Side-chain replacements in a nanobody against a Chryseobacterium STAS/SEC14 protein

The starting design was a 115-residue nanobody modeled against a STAS/SEC14 domain-containing protein from Chryseobacterium.

Target sequence: MITILNDAPENVAAFNATGEINREDFDNLVIPHVRNKVEKFDELNYLLYLDTDFTNTDVKSWLKSSLSEINNISHYNRAAIVSNDNEIQKFTDIPGFSNFKFFPKDNVYNALYWCNNGNEPEYKE

Starting nanobody: QLQLVESGGGLVQAGGSMRLSCAASRNVRHSIMGWHRQAPGKQRELVAKILSIFIDYADSVKGRFTISRDNTKNTVYLQMNSLKVEDTAVYYCAADVFDDGPVYWGQGTQVTVSS

Here is the predicted structure of the unmutated complex.
Amino acid sequence: MITILNDAPENVAAFNATGEINREDFDNLVIPHVRNKVEKFDELNYLLYLDTDFTNTDVKSWLKSSLSEINNISHYNRAAIVSNDNEIQKFTDIPGFSNFKFFPKDNVYNALYWCNNGNEPEYKE
Amino acid sequence: QLQLVESGGGLVQAGGSMRLSCAASRNVRHSIMGWHRQAPGKQRELVAKILSIFIDYADSVKGRFTISRDNTKNTVYLQMNSLKVEDTAVYYCAADVFDDGPVYWGQGTQVTVSS
């Protein structure tokens, strides 16, 4: 299930993914919200928080496909995946996906910072 | 430009409860809101922070303190239960509005826990 993080920075299309990810949530929720953000800001800053354990290989293929579809709407300015899954971290080395970053879950505030403005400041504890 | 005003501090006995409030002068829905504290002779430390669904607590307060917010009132709360003498500090409200500028700070409210 995918939900919108409405309280994220306004210029970031941010989502939380829990449990099973399905095409219906992507088509009916993610895509329209991304289109609205692009219309409002003339750029796309995308963040996906993966709040579930995705141990199978289909998740990596799904992420690659979903980023490609989002990039067809508007070439994304920055895209972040937030997850503790080490296999997803390897995804950042795929040619053709520039300005894409992986963040661990305990660094989600820095991911939101980077999506918003391109910086990774040390957040105070 | 953004003002933060804390209230609710004071003197409380150990084991007691207290609620702090932080009123923001404008909408902070899209901001990281937090509480920090500084005890005498110590560095200021994060107590709790909230953005969207993401809530973090310092280990020393987990299970005793709860951060929450009411976006209709532009207000952030810190509910403090099972207070200990070591919770004595000045508590500061903080907001990071994602503008590459400095974090906004309130003036602080004193919390004193007596044994």
């Amino acid at each position: 299930m995918i939900t919108i993080l409405n309280d994220a920075p306004e210029n970031v299309a941010a989502f939380n993914a829990t449990g099973e990810i399905n095409r219906e949530d992507f088509d009916n929720l993610v895509i329209p919200h991304v289109r609205n953000k692009v219309e409002k800001f003339d750029e796309l800053n995308y963040l996906l928080y993966l709040d579930t354990d995705f141990t199978n290989t289909d998740v990596k293929s799904w992420l690659k496909s979903s980023l490609s579809e989002i990039n067809n709407i508007s070439h994304y300015n920055r895209a972040a995946i937030v997850s503790n899954d080490n296999e997803i971290q390897k995804f950042t080395d795929i040619p053709g996906f520039s300005n894409f970053k992986f963040f661990p879950k305990d660094n989600v505030y820095n991911a939101l910072y980077w999506c918003n403005n391109g910086n990774e400041p040390e957040y105070k504890e | 430009q953004l003002q933060l005003v804390e209230s609710g501090g004071g003197l409380v006995q150990a084991g007691g409860s207290m609620r702090l409030s932080c009123a923001a002068s404008r909408n902070v829905r899209h901001s990281i809101m937090g509480w920090h504290r500084q005890a005498p002779g110590k560095q200021r430390e994060l107590v709790a922070k909230i953005l969207s669904i993401f809530i973090d607590y310092a280990d020393s307060v987990k299970g005793r303190f709860t951060i929450s917010r009411d976006n209709t009132k532009n207000t952030v709360y810190l509910q403090m239960n099972s207070l200990k003498v070591e919770d004595t500090a000045v508590y500061y409200c903080a907001a990071d509005v994602f503008d590459d500028g400095p974090v906004y700070w309130g003036q602080g409210t004193q919390v004193t826990v007596s044994s």

The binder's CDR1 lay beside the target's acidic Asp7 and Glu10. CDR2 covered a largely hydrophobic surface including target Leu5, Val108, Tyr109 and Leu112, and CDR3 reached target Pro9, Tyr113 and Asn116. Every structure and binding verdict here was predicted from a model, not measured.

Numbering runs sequentially along each chain, without an antibody scheme. Each mutant was built on the template, meaning the best design up to that point, which changed only where stated.

1. In p.Ile50Met/p.Ser52Trp, the replacements fell on CDR2's Ile50, which grazed target Tyr109, and Ser52, which rested against Asp7. Placed in the template, the pair was predicted to be highly unfavorable to binding. No reliable pose emerged, perhaps because tryptophan was too bulky for the serine's place.

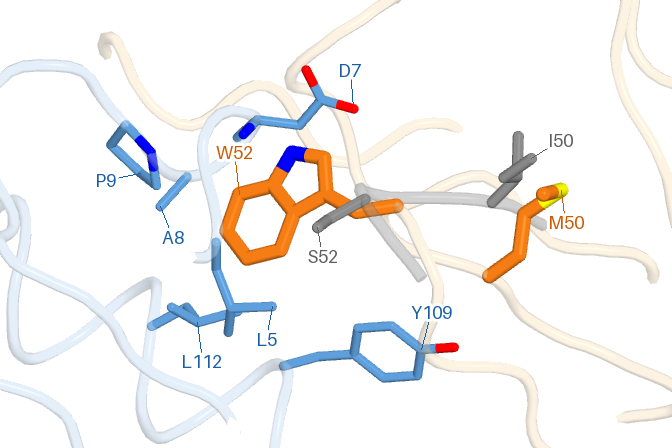
The p.Ile50Met/p.Ser52Trp site is shown with old side chains gray, new ones orange and target residues, including Asp7 and Tyr109, blue. Each close-up shows one of several predicted models, with close polar atoms joined by dashes; only those that persist from model to model count as bonds in the text.

2. The mutant p.Ser31Ala/p.Leu51Gly altered CDR1's Ser31, which had no lasting contact, and CDR2's Leu51, which touched target Tyr109 and Leu112. Predicted binding afterward was much weaker. The binder could not be placed with confidence; glycine may have left a gap and loosened the loop.

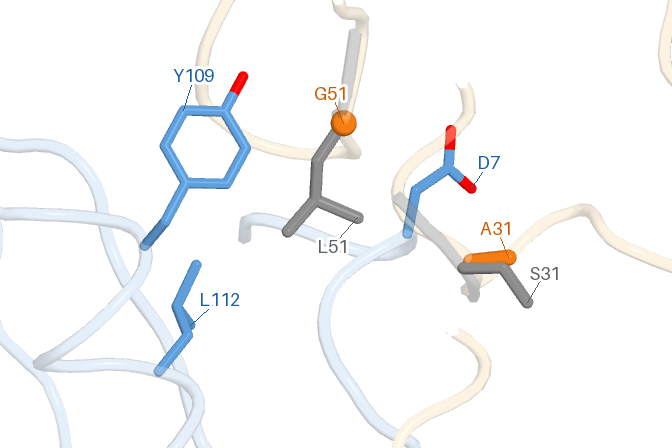
The mutant p.Ser31Ala/p.Leu51Gly is laid onto the template's pose near target Asp7, Tyr109 and Leu112.

3. In CDR2, p.Lys49Ile/p.Leu51Arg replaced two residues lying against target Tyr109. The model marked this mutant as a far worse binder. Its pose was uncertain, and one possible cause was arginine's long, charged side chain crowding a partly hydrophobic site.

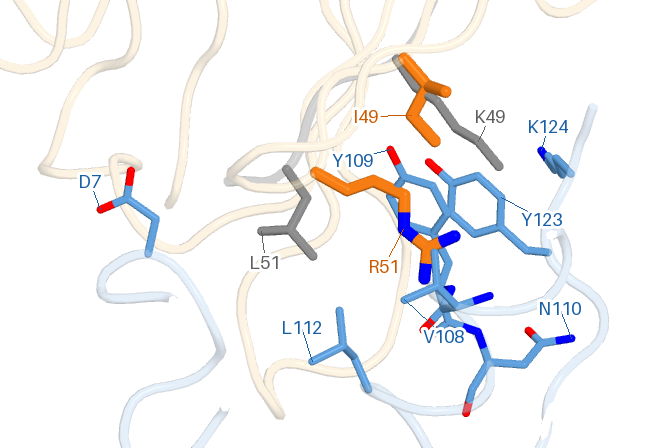
The mutant p.Lys49Ile/p.Leu51Arg is laid onto the template's pose near target Asp7, Tyr109 and Leu112.

4. The pair p.Ile53Gln/p.Phe54Asp changed CDR2's Ile53, which touched target Leu5 and Asn16, and Phe54, which nestled among Leu5, Tyr49, Val108, Tyr109 and Leu112. In the model, it seemed very unfavorable to binding. No dependable complex formed, plausibly because polar side chains suited this hydrophobic patch poorly.

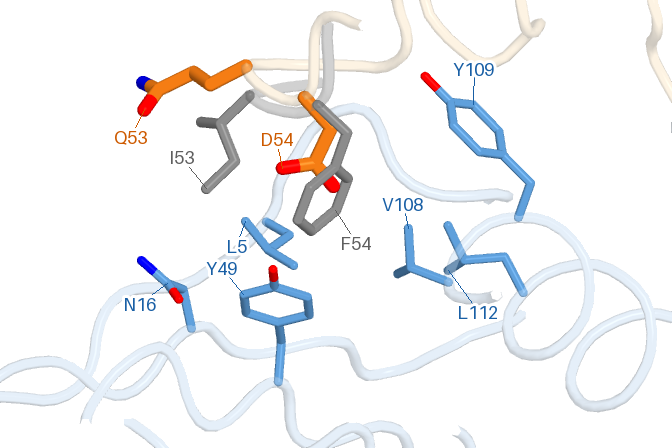
The mutant p.Ile53Gln/p.Phe54Asp is laid onto the template's pose near target Leu5, Asn16 and Tyr49.

5. The replacement p.Asp56Tyr changed a CDR2 aspartate that only brushed target Tyr109. Predicted binding was stronger, and this mutant became the template. Tyr56 leaned on target Glu125 and hydrogen-bonded to it, while binder Leu51 lost contact with Leu112. Either the new bond or the removal of negative charge near an acidic target could have helped.

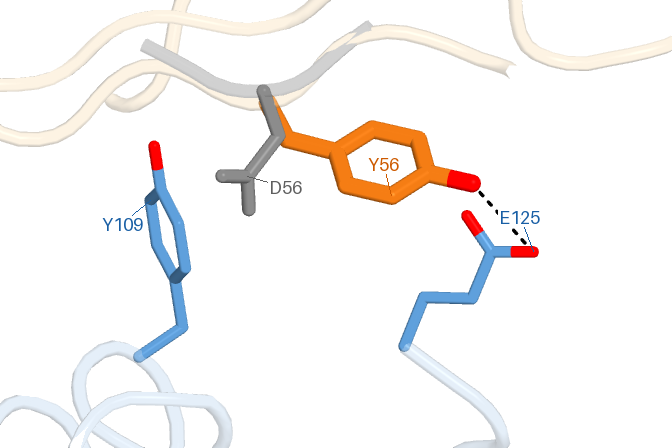
The p.Asp56Tyr site is shown with target Tyr109 and Glu125.

6. In p.His30Arg/p.Phe98Trp, CDR1's histidine had touched target Asp7 and Glu10 and bonded to Ala8's backbone, while CDR3's phenylalanine had touched Pro9, Leu112, Tyr113 and Asn116. The pair was predicted to make the nanobody bind worse. Arg30 kept only Glu10, and Trp98 lost Asn116 but bonded to Asp7's backbone. The salt bridge with Asp7 passed from binder Arg29 to Arg69, and binder Phe54 lost its packing against Tyr109 and Leu112, suggesting that the larger residues shifted the interface.

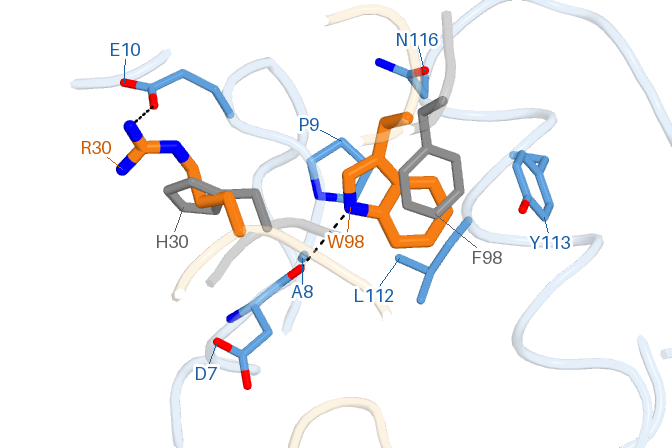
The p.His30Arg/p.Phe98Trp sites are shown with target Asp7, Pro9, Glu10 and Tyr113.

7. The mutant p.Leu51Gln/p.Asp99Ser changed Leu51, then touching target Tyr109, and CDR3's Asp99, which had no steady partner. The pair seemed favorable to modeled binding and entered the template. Gln51 touched Tyr109 and Leu112, hydrogen-bonded to Asp7's backbone and used its own backbone to bond to Tyr109. Ser99 made no lasting contact, but shedding a negative charge may also have contributed.

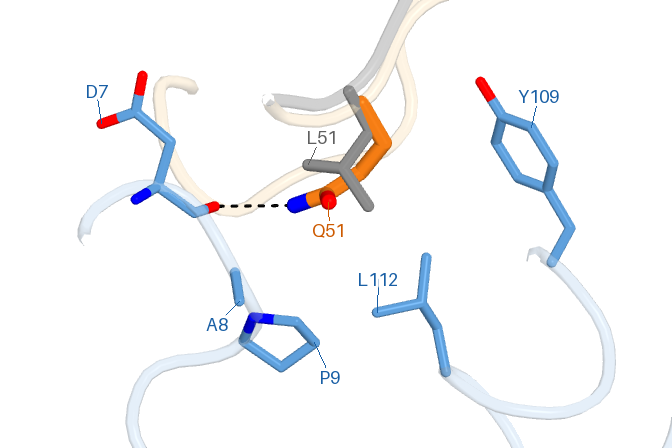
The p.Leu51Gln site is shown with target Asp7, Tyr109 and Leu112.

8. The replacement p.Gln51Asp exchanged the glutamine spanning target Asp7, Tyr109 and Leu112. Computed binding was far weaker. No trustworthy pose remained, probably because the new carboxylate was repelled by Asp7 and costly to bury.

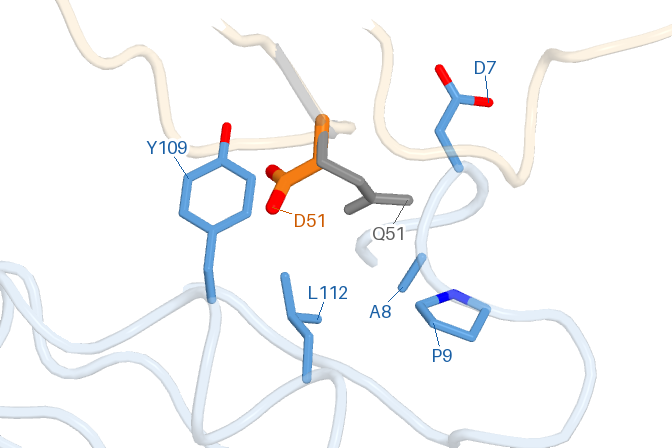
The mutant p.Gln51Asp is laid onto the template's pose near target Asp7, Tyr109 and Leu112.

9. In p.Gln51Leu/p.Ser52Ala, the same glutamine changed together with Ser52, the neighbor of target Asp7. The prediction was a much worse binder. Leu51 kept its Tyr109 contacts but lost Leu112 and the Asp7 bond, while Ala52 still touched Asp7. Removing two polar groups beside that aspartate may have been costly, though their effects were not separated.

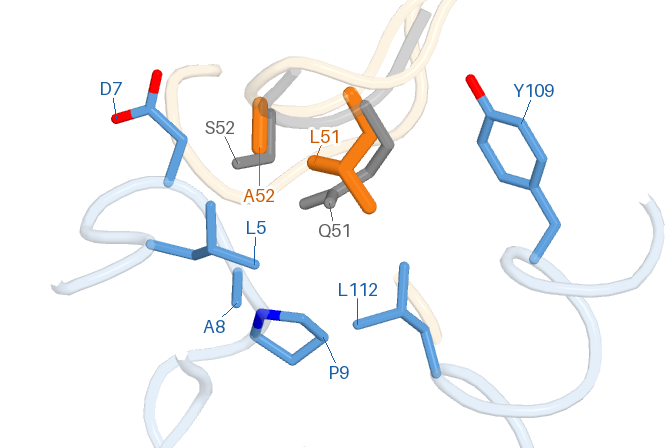
The p.Gln51Leu/p.Ser52Ala site is shown with target Asp7, Tyr109 and Leu112.

10. The pair p.Arg29Lys/p.Lys49Met replaced CDR1's Arg29, salt-bridged to target Asp7, and Lys49, which lay against Tyr109. In the template, it appeared strongly unfavorable to predicted binding. The pose was unresolved. Lysine might have lacked arginine's reach, or methionine might have fitted poorly beside Tyr109.

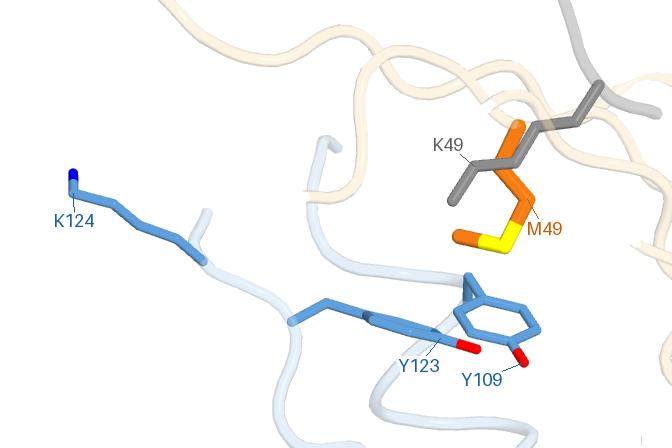
The p.Lys49Met site is shown with target Tyr109, Tyr123 and Lys124.

11. The replacement p.Phe98Pro changed the CDR3 residue touching target Pro9, Leu112, Tyr113 and Asn116. Binding afterward was expected to be much weaker. The model found no convincing pose, likely because proline removed a broad aromatic face and constrained the loop.

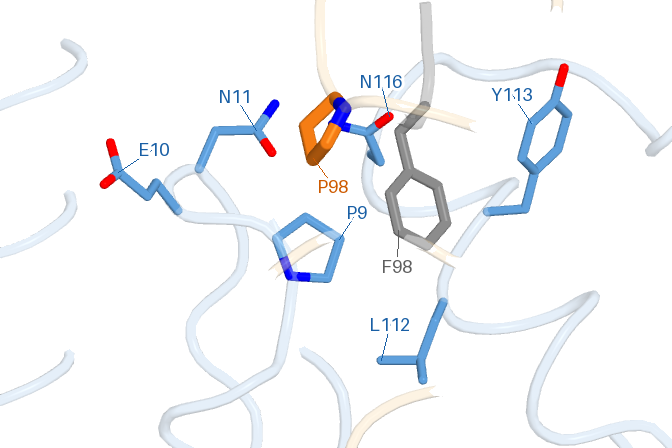
The p.Phe98Pro site is shown with target Pro9, Leu112, Tyr113 and Asn116.

12. In p.Phe54Tyr, a hydroxyl was added to the ring surrounded by target Leu5, Tyr49, Val108, Tyr109 and Leu112. This was predicted to make the nanobody bind far worse. No reliable placement was found, suggesting that the pocket had no room or bonding partner for the hydroxyl.

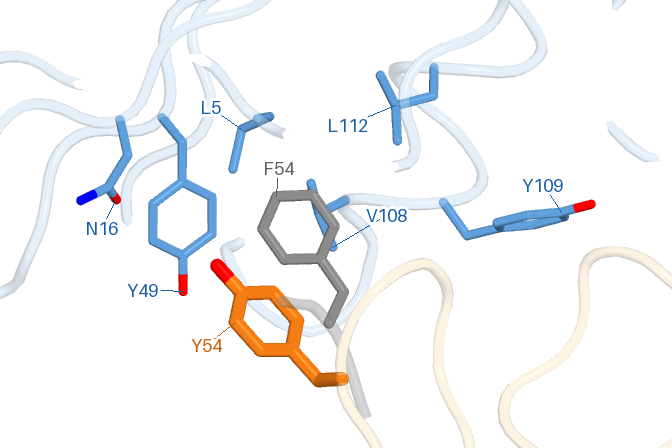
The p.Phe54Tyr site is shown with target Leu5, Tyr49, Val108 and Leu112.

13. The mutant p.His30Ala/p.Asp96Leu altered His30, bonded to target Ala8's backbone, and CDR3's Asp96, which in this template touched and hydrogen-bonded to Tyr113. The pair seemed very unfavorable to computed binding. The complex was poorly defined, perhaps because neither new side chain could form hydrogen bonds.

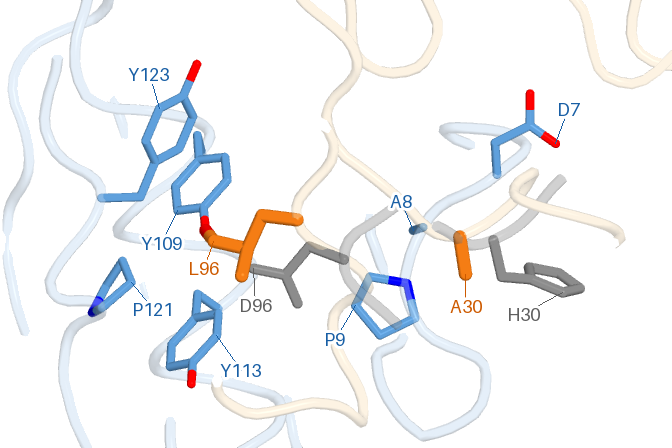
The p.His30Ala/p.Asp96Leu sites are shown with target Asp7, Ala8 and Tyr113.

14. The replacement p.His30Tyr changed only the histidine beside target Asp7, Ala8 and Glu10. Modeled binding was far weaker. There was no dependable pose; the longer tyrosine probably could not reproduce histidine's bond to the target backbone.

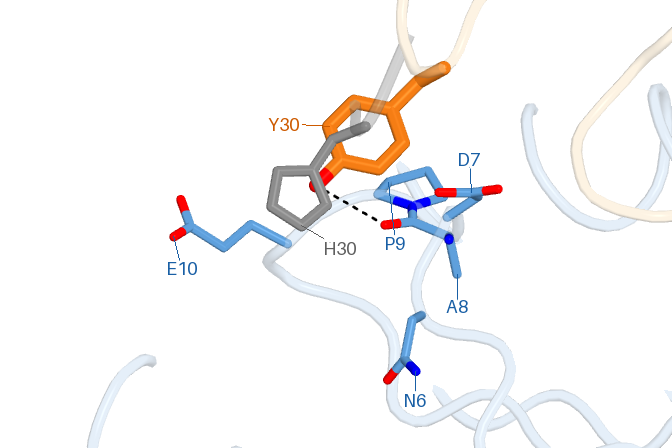
The p.His30Tyr site is shown with target Asn6 through Glu10.

15. In CDR3, p.Asp96Met/p.Phe98Ser replaced the aspartate bonded to target Tyr113 and the phenylalanine lying between Pro9 and the target helix. The model labeled the result a much worse binder. Its placement was uncertain, plausibly because both a hydrogen-bonding group and an aromatic surface were gone.

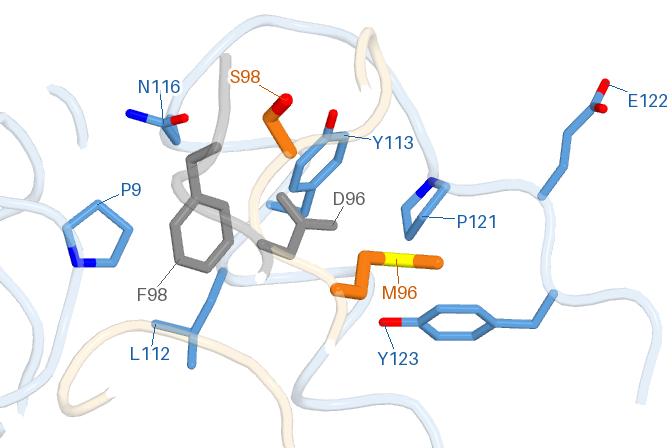
The p.Asp96Met/p.Phe98Ser sites are shown with target Pro9, Leu112 and Tyr113.

16. The pair p.Met33Leu/p.Gln51Ile changed CDR1's Met33, which had no steady contact, and Gln51, which met target Asp7, Tyr109 and Leu112. It seemed favorable to predicted binding and joined the template. Ile51 kept only the Tyr109 contacts, and Leu33 gained none. However, binder His30 added a hydrogen bond to target Asn6's backbone, and binder Ser99 bonded to Asn116, so the benefit may have come from how the loops settled.

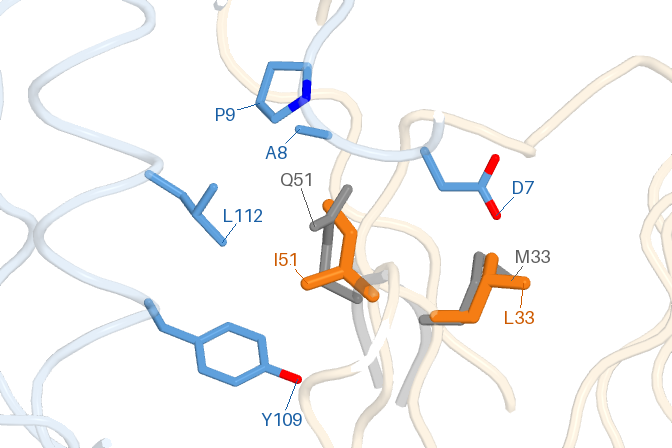
The p.Met33Leu/p.Gln51Ile sites are shown with target Asp7, Tyr109 and Leu112.

17. The mutant p.Ile51Leu/p.Ser52Asn altered the residues against target Tyr109 and Asp7, respectively. Predicted binding was much weaker. Leu51 retained Tyr109 and reached Asp7, to which Asn52 hydrogen-bonded. Yet binder Lys49 lost its backbone bond to Tyr109, and Phe98 and Ser99 lost contacts with target Asn116. The local gains may have displaced the rest of the interface.

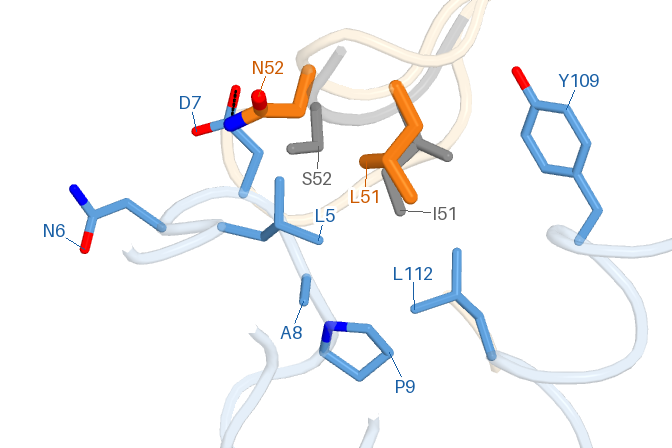
The p.Ile51Leu/p.Ser52Asn site is shown with target Asp7, Tyr109 and Leu112.

18. In p.Ile32Pro/p.Ile51Leu, CDR1's Ile32 had touched target Tyr109 and Tyr113, and Ile51 had touched Tyr109. The pair was computed to make binding far worse. Leu51 kept its contacts, but Pro32 lost Tyr113. Binder His30 and Lys49 lost their bonds to target Asn6 and Tyr109, and Ser52 left Asp7. Proline may have distorted CDR1, although leucine could share the blame.

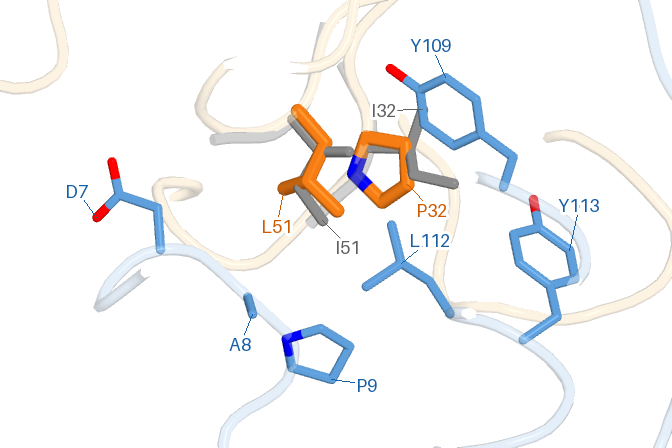
The p.Ile32Pro/p.Ile51Leu sites are shown with target Asp7, Tyr109 and Tyr113.

19. The replacement p.Tyr56His changed a tyrosine that by now only skimmed target Tyr109. It seemed roughly inconsequential for predicted binding, and the template was kept. His56 was equally peripheral, suggesting that the earlier gain here owed more to removing aspartate than to bonding with target Glu125.

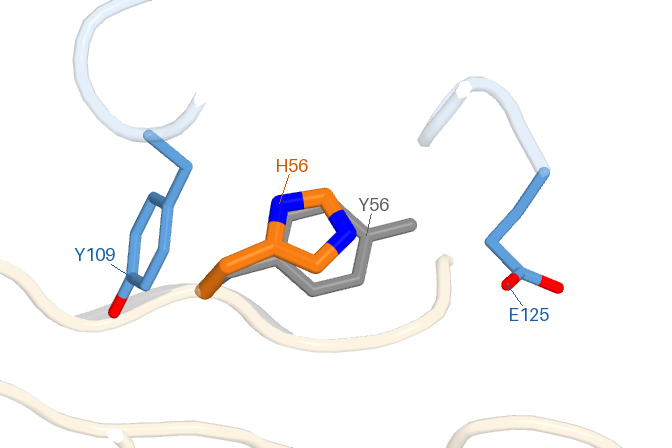
The p.Tyr56His site is shown with target Tyr109 and Glu125.

The best design overall was mutant 16, carrying p.Met33Leu/p.Leu51Ile/p.Asp56Tyr/p.Asp99Ser relative to the start. It had a confidently modeled interface and was predicted to bind far better than the starting nanobody.

Final sequence: QLQLVESGGGLVQAGGSMRLSCAASRNVRHSILGWHRQAPGKQRELVAKIISIFIYYADSVKGRFTISRDNTKNTVYLQMNSLKVEDTAVYYCAADVFSDGPVYWGQGTQVTVSS

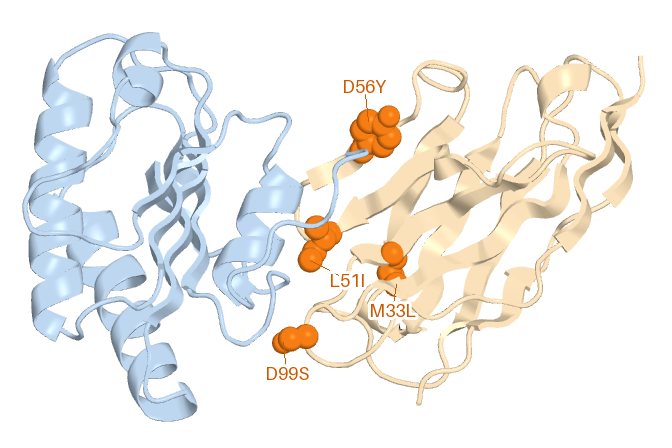
The final complex is shown with the target pale blue, the binder pale orange and side chains that differ from the start as orange spheres.

The predictions favored a binder that held both the target's Asn6 to Glu10 loop and its Tyr109 helix. Binder Phe54 and Phe98 supplied the main hydrophobic contacts, supported by Ile32 and Ile53. Around them, binder Arg29 paired with target Asp7, His30 bonded to the loop backbone, Lys49 lay against Tyr109, and Asp96 and Ser99 bonded to Tyr113 and Asn116. Position 51 did best as isoleucine, alongside Leu33, and also accommodated glutamine. Position 52 did best as a small serine, while 56 accepted tyrosine or histidine.

Single replacements argued against tyrosine at 30 or 54, proline at 98, and aspartate at 51 or 56. Paired replacements warned, less conclusively, against proline at 32, glycine or arginine at 51, and bulk at 52. The model also disfavored mutants that gained a local hydrogen bond while loosening contacts along the target helix.